A phenylalanine on a loop of the target stood out at this site, its ring surrounded by side chains of the starting nanobody. The target was a DUF1830 domain-containing protein from Acaryochloris. Every structure here, and every gain, loss or tie, was a computational estimate rather than a measurement.

Target sequence: MLCSYVNQTPFLEIIRISNIQNWYFEKVVFQQQRILFECHTQAVLEIYSSEFSTALLVDKIACELLQVDTTEEYLDQTV

Starting nanobody: DVQLVESGGGLVQAGGSLRLSCAASGFTFSDSNLYWGRQAPGKGREWVSDINRDGIPTYYASSVKGRFTISRDNAKNTLYLQMNNLKPEDTALYYCVKIEIGPHSFDLVWGQGTQVTVSS

Computed backbone of the complex, before any changes:
């Protein structure tokens, strides 16, 4: 399943999937950066955010809610 | 213990170049993503660039793109920032940063910083 996430905050975020056995995903997302990633339909994206020192969990999003519509918009951009 | 020690800052004329270094210790350098940040006088901290453990940069701030190049030397445990065509607005304290991974949190470890001053 192809998903998209955008960091709409002015702060650094770290996105992580930890609820899928033997699946490891972790990525830093700078302000206004878009990240495209593949994941399981049951995956939950954890969002950690920090201004300076410690990034704490601030949200969890079911990756089904981040699924890229299978329209030509994203398919044309991913290559 | 993680240590990040920046060097290579100084006074330089506009249009000049500097190369910053960050000597790292206390962790497996080759397994770590690394970052440059900066803080200009009277401004908040700004992220400048990153480089993943494979030596691939994934981000440059729009204000430095095309002028700054991040790189790493895993044999020397050293992170670099090549700064070309420097402008007075690049005047800042430049920090090397590492992200520590915990089970429920991430800690940002900032070095002491190295001062870059660009005169017109």
């Amino acid at each position: 399943m192809l998903c998209s996430y955008v960091n709409q905050t002015p702060f650094l975020e770290i996105i992580r999937i930890s609820n899928i056995q033997n699946w490891y995903f972790e990525k830093v997302v700078f302000q206004q950066q878009r990240i495209l990633f593949e994941c399981h339909t049951q995956a939950v994206l954890e969002i950690y955010s920090s201004e300076f020192s410690t990034a704490l969990l601030v949200d969890k999003i079911a990756c089904e809610l981040l699924q890229v519509d299978t329209t030509e918009e994203y398919l044309d951009q991913t290559v | 213990d993680v240590q990040l020690v920046e060097s290579g800052g100084g006074l330089v004329q506009a249009g000049g170049s500097l190369r910053l270094s960050c000597a790292a210790s206390g962790f497996t350098f080759s397994d770590s993503n690394l970052y440059w940040g900066r803080q200009a006088p009277g401004k908040g901290r700004e992220w400048v660039s990153d480089i993943n453990r494979d030596g691939i940069p994934t981000y440059y701030a729009s204000s430095v793109k095309g002028r700054f190049t991040i790189s790493r030397d895993n044999a020397k445990n050293t992170l670099y920032l090549q700064m070309n065509n420097l402008k007075p607005e690049d005047t800042a304290l430049y920090y090397c940063v590492k992200i520590e991974i915990g089970p429920h949190s991430f800690d940002l470890v900032w070095g002491q910083g190295t001062q870059v001053t660009v005169s017109s």

Numbering ran sequentially along each chain, without an antibody scheme. That phenylalanine, target Phe30, lay against binder Tyr35, Trp47, Asp50 and Tyr59. The binder's CDR3 covered a second patch. There Phe106 rested on target Ile14, Glu26, Tyr48 and Ala55, and the backbones of Phe106 and Leu108 were hydrogen-bonded to those of target Ala55 and Ser53, respectively.

Trial 1 introduced D54N+L108F, and predicted binding surpassed that of the starting design. In CDR3, Leu108 had touched target Phe52 and Ser53. Phe108 kept those contacts and the backbone bond while reaching target Leu12, Ser50 and Ala55, and binder Trp110 settled against target Phe52. Position 54 in CDR2 made no lasting contact in either form. Fuller coverage of a largely nonpolar patch by the ring was the likely explanation, although the substitutions were not tested separately. Both were carried forward as the running best.

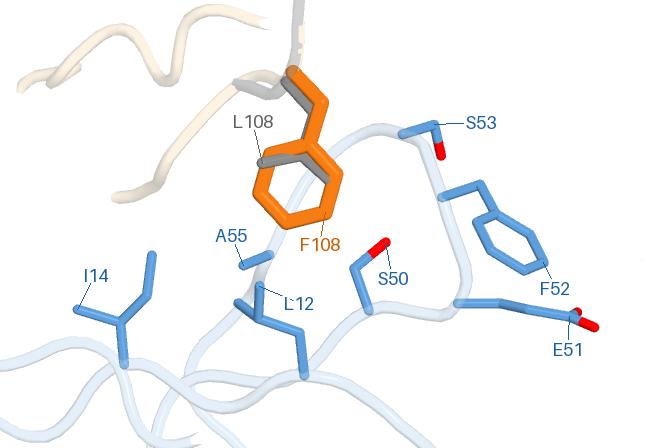
L108F beside target Leu12, Ser50, Phe52, Ser53 and Ala55, with the old side chain gray, the new one orange and target residues blue. Only one of the repeated predictions is pictured each time, with dashes for its possible hydrogen bonds; the text goes by what most predictions agree on, which may be fewer bonds.

In trial 2, grafting Y59P+F108L onto the running best greatly loosened its predicted grip. The variant could not be placed reliably on the target, so only the old contacts offered clues. Tyr59 in CDR2 had leaned on target Phe30, and Phe108 had spanned the patch around target Leu12 and Phe52. Both rings were removed, and proline may also have strained the backbone. Neither substitution was kept.

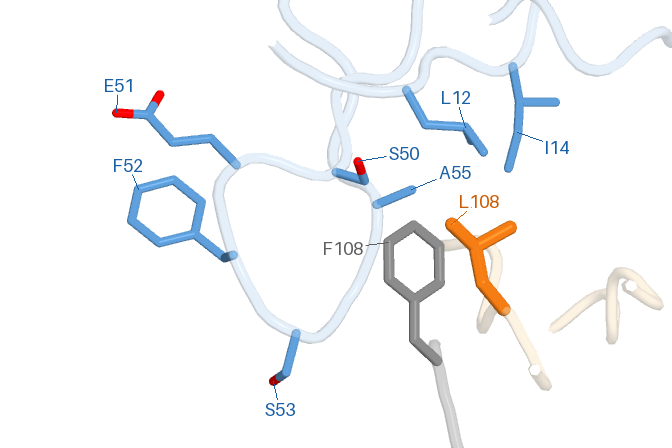
F108L near target Leu12, Ser50, Phe52, Ser53 and Ala55.

Trial 3 tested S105Y+F106Y in CDR3, which, per the model, probably left recognition of the target intact. Ser105 had only grazed the target, whereas Tyr105 lay against its Thr54. Tyr106 retained the backbone bond and its packing with target Ile14, Glu26 and Tyr48, and added a hydrogen bond to Glu26. However, it no longer packed against target Arg16 or Ala55, and binder Phe108 lost target Ser50. The gains and losses may have cancelled, and the running best stood.

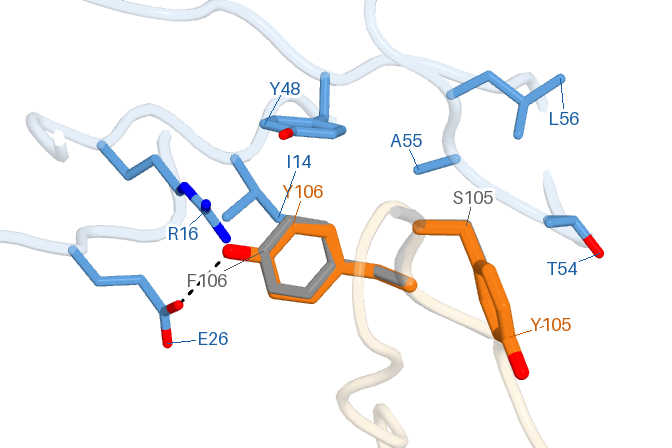
S105Y+F106Y with target Ile14, Arg16, Glu26, Tyr48 and Thr54.

Trial 4 made F106L+D107S, and computed binding trailed far behind that of the running best. No dependable complex emerged. Leucine lacked the broad, flat face that Phe106 had presented to the target's strands, and serine may have been too short to reproduce the hydrogen bond from binder Asp107 to target Thr54. Either loss could have mattered, and the pair was dropped.

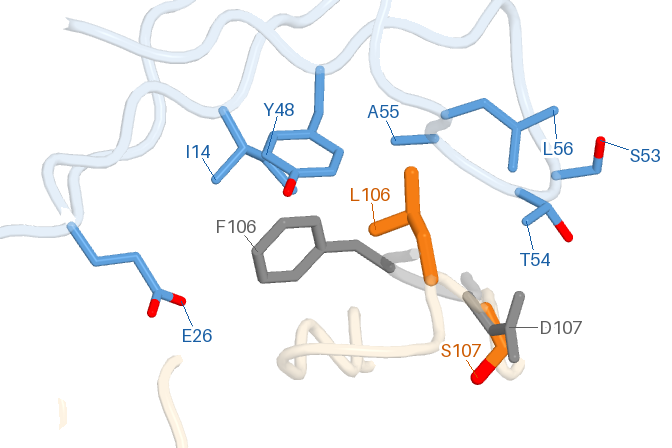
F106L+D107S laid onto the earlier design's pose, with target Ile14, Glu26, Tyr48 and Thr54.

In trial 5, adding Y59M+I101Y loosened the modelled grip. The variant's position on the target was uncertain. Methionine replaced a ring beside target Phe30 with a flexible chain, while tyrosine added bulk in CDR3 where Ile101 had merely brushed target Glu26. Lost aromatic packing and crowding were both plausible causes, and neither substitution went forward.

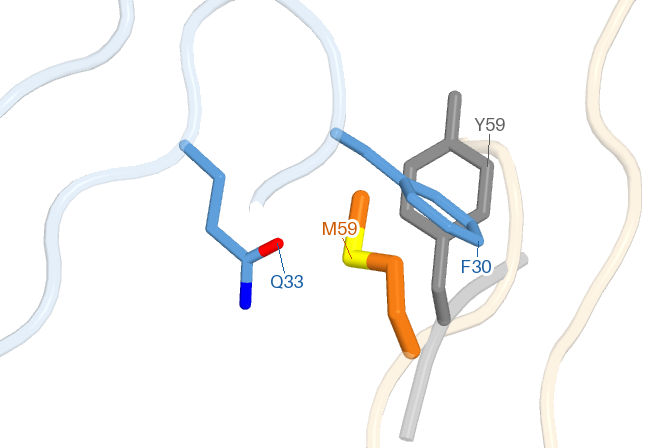
Y59M beside target Phe30 and Gln33.

Trial 6 tested F106V alone, which by the model's estimate probably impaired recognition. Val106 still touched target Ile14 and Ala55 and kept the backbone bond to Ala55, but it did not reach target Arg16, Glu26 or Tyr48. The backbone bond between binder Phe108 and target Ser53 also disappeared. This suggested that hydrophobicity alone was insufficient, and that the ring both bridged the target's strands and steadied the neighbouring stretch of CDR3. Phe106 stayed.

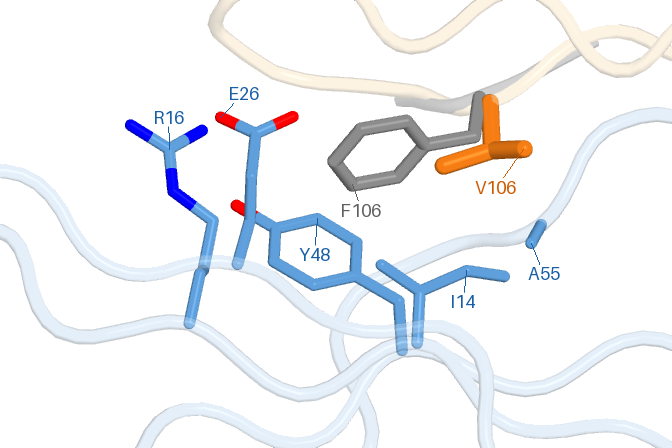
F106V among target Ile14, Arg16, Glu26, Tyr48 and Ala55.

Trial 7 combined Y35S+F106V, and expected binding fell far below that of the running best. No trustworthy arrangement was found. Alongside the valine already tried, serine removed the CDR1 ring that had covered target Val28 and Phe30. The variant presumably thinned the packing on both patches at once, and it was discarded.

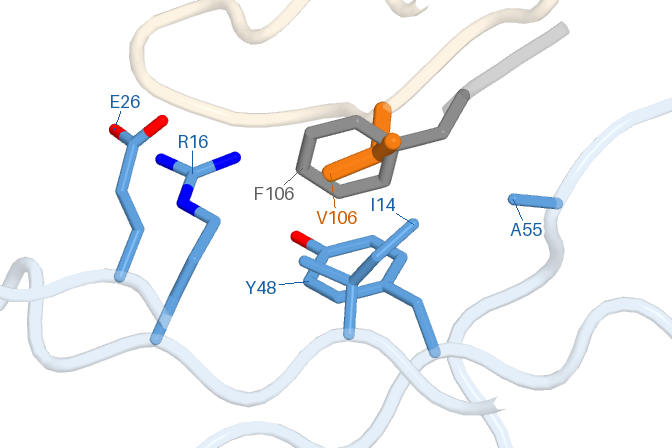
The F106V site, with target Ile14, Arg16, Glu26, Tyr48 and Ala55.

In trial 8, grafting on D50Y+F106M sharply weakened the predicted hold, and the new contacts could not be established. Asp50 in CDR2 had already touched target Phe30, so a much larger tyrosine may not have fitted there. Methionine at binder position 106 offered length but no rigid ring. The running best was unchanged.

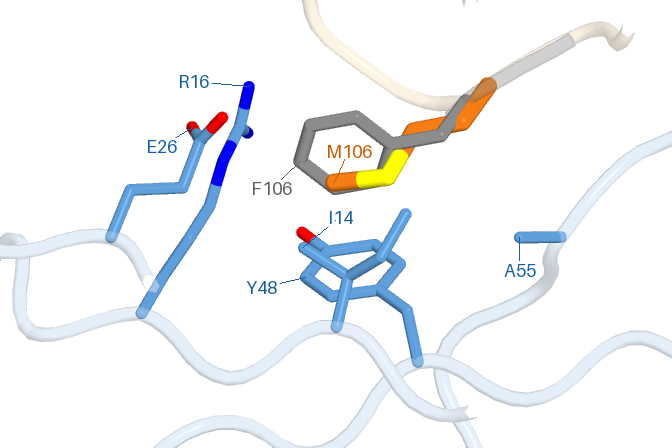
F106M with target Ile14, Arg16, Glu26, Tyr48 and Ala55.

Trial 9 placed I101R+G102Y in CDR3, and per the model this probably enhanced recognition. Where Ile101 had scarcely met target Glu26, Arg101 formed a salt bridge with it. Tyr102 skimmed target Arg16, where glycine had made no steady contact, while binder Phe106 ceased to pack against that arginine. Giving the carboxylate a polar partner seemed the likeliest benefit, though replacing glycine could also have stiffened the loop. Both substitutions entered the running best.

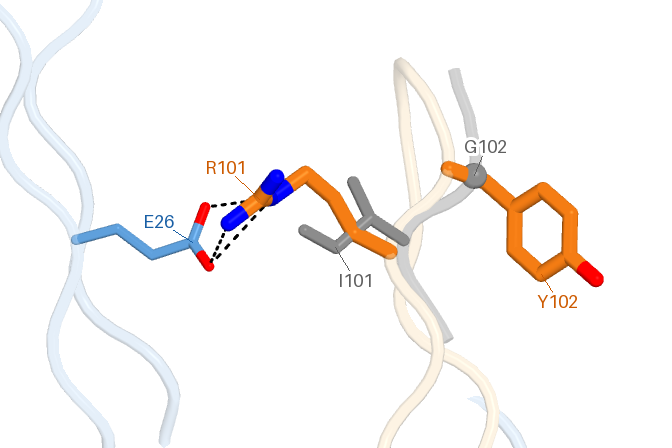
I101R+G102Y shown with target Glu26.

Trial 10 made F106W+F108R, and predicted binding trailed that of the running best by a wide margin. The complex was too uncertain to interpret. Tryptophan, although aromatic, may have been too large for the space by target Ile14 and Tyr48. Arginine brought a charge to where Phe108 had met the nonpolar target residues Leu12 and Phe52. The effects could not be separated, and both substitutions were dropped.

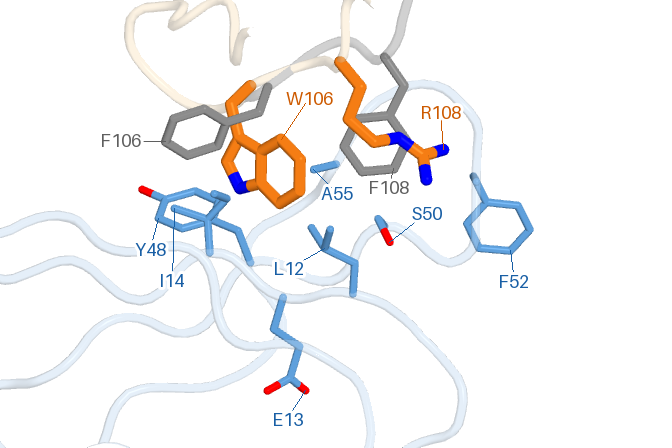
F106W+F108R near target Leu12, Ile14, Tyr48, Phe52 and Ala55.

In trial 11, grafting S105Y+D107Q onto the running best improved its computed grip. Tyr105 again turned serine's glancing contacts into packing against target Thr54. Gln107 kept a hydrogen bond to Thr54, as aspartate had, and added one to the backbone of target Ser53, plausibly because its longer amide could donate as well as accept. S105Y had earlier been part of a neutral pair, which hinted at a role for glutamine without isolating it. Both were carried forward.

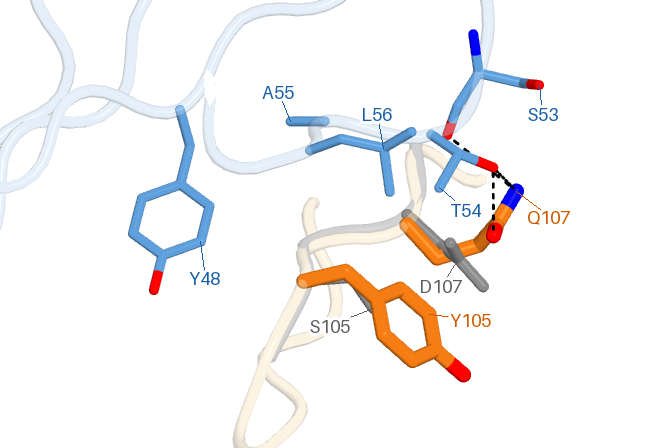
S105Y+D107Q alongside target Tyr48, Ser53, Thr54, Ala55 and Leu56.

Trial 12 tested Y102D+H104L in CDR3, which the model indicated probably impaired recognition. Before and after, binder position 102 only grazed target Arg16, and position 104 only grazed target Tyr48. The aspartate formed no salt bridge despite the nearby arginine. The contacts did not explain the decline, and the pair was set aside.

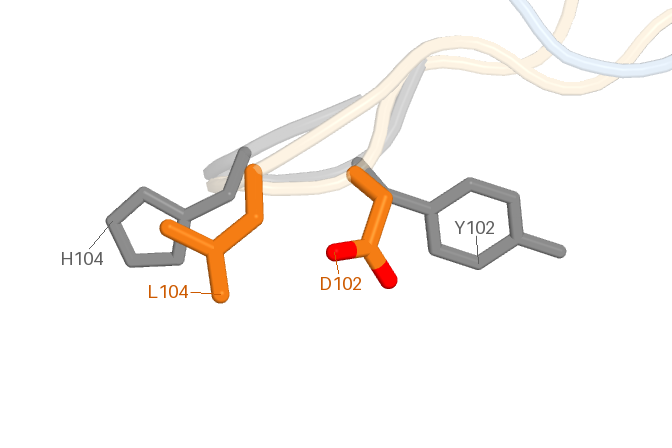
Y102D+H104L, with no target residue close enough to be drawn.

Trial 13 introduced R101L+F106H, and modelled binding fell far short of the running best. No reliable binding geometry was obtained. Leucine could not maintain the salt bridge to target Glu26, and histidine offered target Ile14 and Tyr48 a smaller, more polar ring than phenylalanine. Both changes may have contributed, and neither was retained.

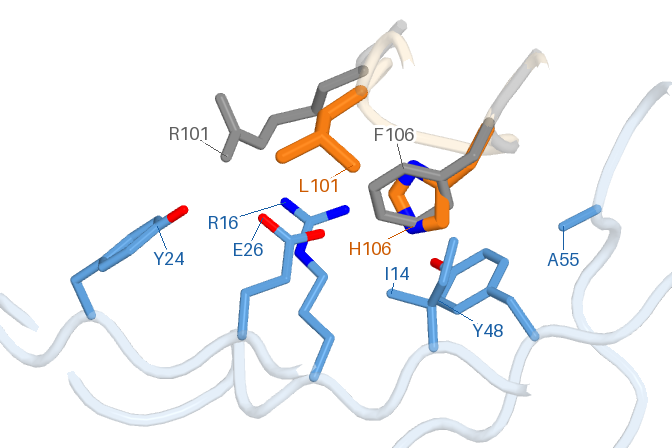
R101L+F106H with target Ile14, Arg16, Glu26 and Tyr48.

In trial 14, F106V was applied alone to the updated running best and greatly loosened its predicted grip. This time the valine variant could not be positioned with confidence. The contacts acquired at binder positions 101, 105 and 107 apparently could not compensate for losing the ring against target Ile14, Glu26 and Tyr48. Phe106 was again kept.

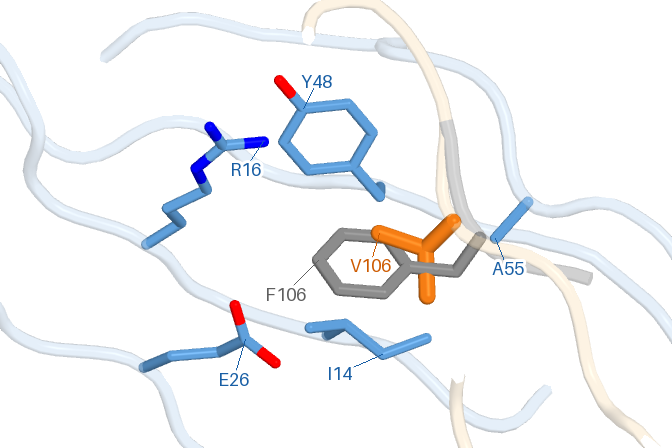
F106V beside target Ile14, Arg16, Glu26, Tyr48 and Ala55.

Trial 15 made E100Q, which, per the model, probably left recognition intact. This CDR3 position had no persistent target contact as either glutamate or glutamine, consistent with its charge mattering little to the interface. The running best retained Glu100.

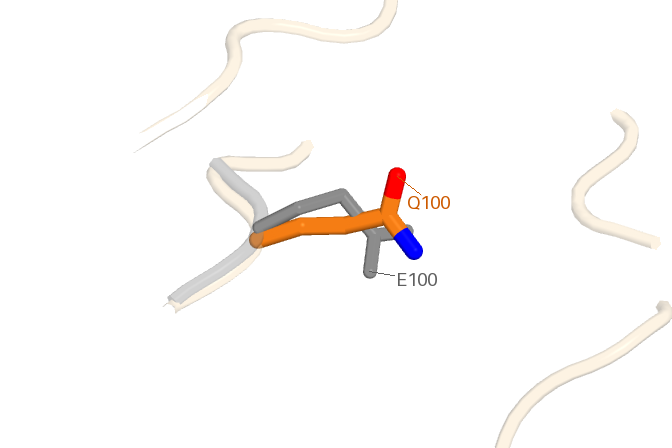
E100Q, with no target residue near enough to be shown.

Trial 16 paired Y105R+F106L, and computed binding lagged far behind that of the running best. The variant had no well-defined placement. It gave up adjacent rings, one against target Thr54 and the other against target Ile14, Glu26 and Tyr48. The result matched the earlier pair containing F106L, although arginine could have added its own cost. The pair was rejected.

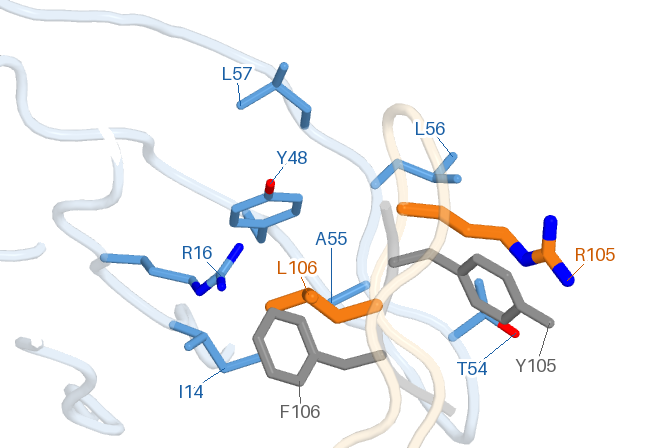
Y105R+F106L near target Ile14, Arg16, Tyr48, Thr54 and Ala55.

In trial 17, grafting on F106Y+Q107L left the predicted grip about unchanged. Tyr106 again preserved the main ring contacts and hydrogen-bonded to target Glu26. Leu107 forfeited glutamine's bonds to target Ser53 and Thr54 and only brushed them, while target Ile14 exchanged binder Ile99 for Phe108 as a packing partner. The new bond may have offset those lost. Tyrosine therefore seemed tolerated at position 106, but neither substitution was adopted.

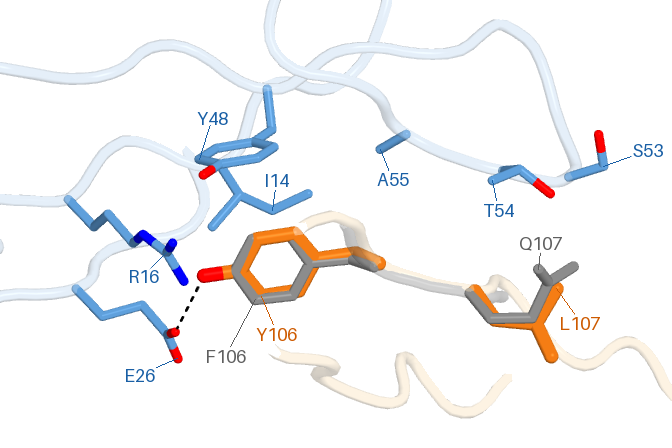
F106Y+Q107L with target Ile14, Glu26, Tyr48, Ser53 and Thr54.

Trial 18 tested P103L+F106T, which according to the model probably impaired recognition severely. No credible complex was available to inspect. Threonine, short and branched like valine, was unlikely to cover the surface beneath Phe106. Binder Pro103 had only lightly touched target Arg16 but may have helped shape CDR3. The running best stood.

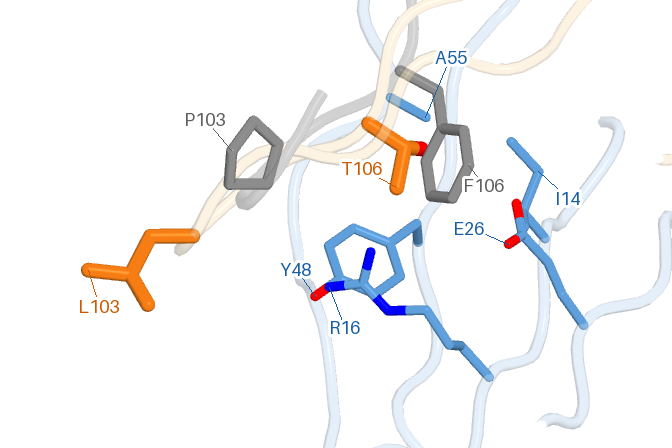
P103L+F106T among target Ile14, Arg16, Glu26, Tyr48 and Ala55.

Trial 19 made R101S alone, and predicted binding surpassed that of the running best. The salt bridge to target Glu26 became a hydrogen bond from Ser101. Meanwhile, the backbone of binder Tyr102 gained a hydrogen bond to target Arg16, and Phe106 packed against that arginine once more. A positive charge was evidently not required. A small polar residue may have satisfied Glu26 without crowding or repelling Arg16, letting the loop sit closer. The substitution was kept.

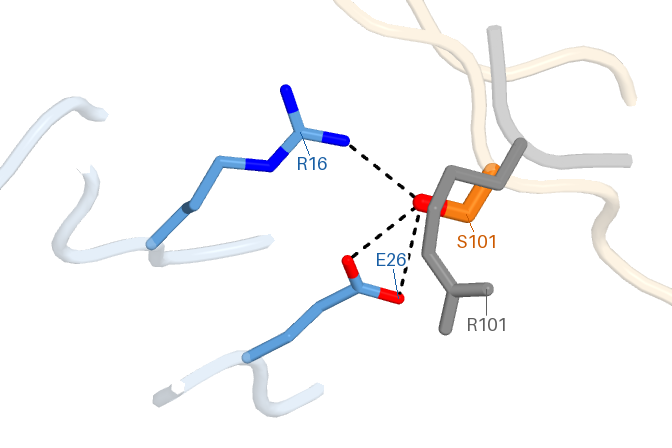
R101S with target Arg16 and Glu26.

The overall best was the design from trial 19, carrying D54N+I101S+G102Y+S105Y+D107Q+L108F relative to the start. It was predicted to bind far better than the starting nanobody, and its interface was modelled with confidence.

Final nanobody: DVQLVESGGGLVQAGGSLRLSCAASGFTFSDSNLYWGRQAPGKGREWVSDINRNGIPTYYASSVKGRFTISRDNAKNTLYLQMNNLKPEDTALYYCVKIESYPHYFQFVWGQGTQVTVSS

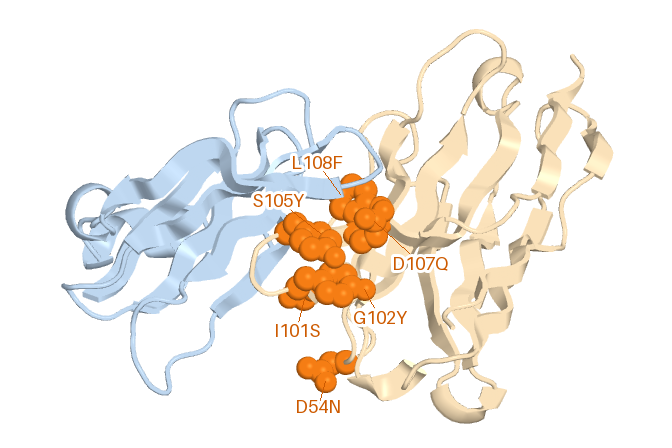
The whole final complex, with the target pale blue, the binder pale orange and the side chains that differ from the start as orange spheres.

Taken together, the predictions favored a CDR3 that bonded backbone to backbone with target Ser53 and Ala55 and laid aromatic rings on the adjoining surface. The clearest preference was at binder position 106, for phenylalanine across target Ile14, Glu26 and Tyr48, with tyrosine tolerated in the pairs tested. At position 101, a small hydrogen-bonding partner for target Glu26 was preferred to arginine. Paired substitutions gave less direct support for phenylalanine at 108 against target Leu12 and Phe52, tyrosine at 105 against target Thr54, and glutamine at 107 bonding to target Ser53 and Thr54. Around target Phe30, the favored design retained binder Tyr35, Trp47, Asp50 and Tyr59, although Trp47 was never varied and the others were changed only in pairs.

The predictions argued most directly against valine at binder position 106. Pairs placing leucine, methionine, threonine, histidine or tryptophan there also fared poorly, as did those that put arginine at 108 or altered the binder side chains surrounding target Phe30.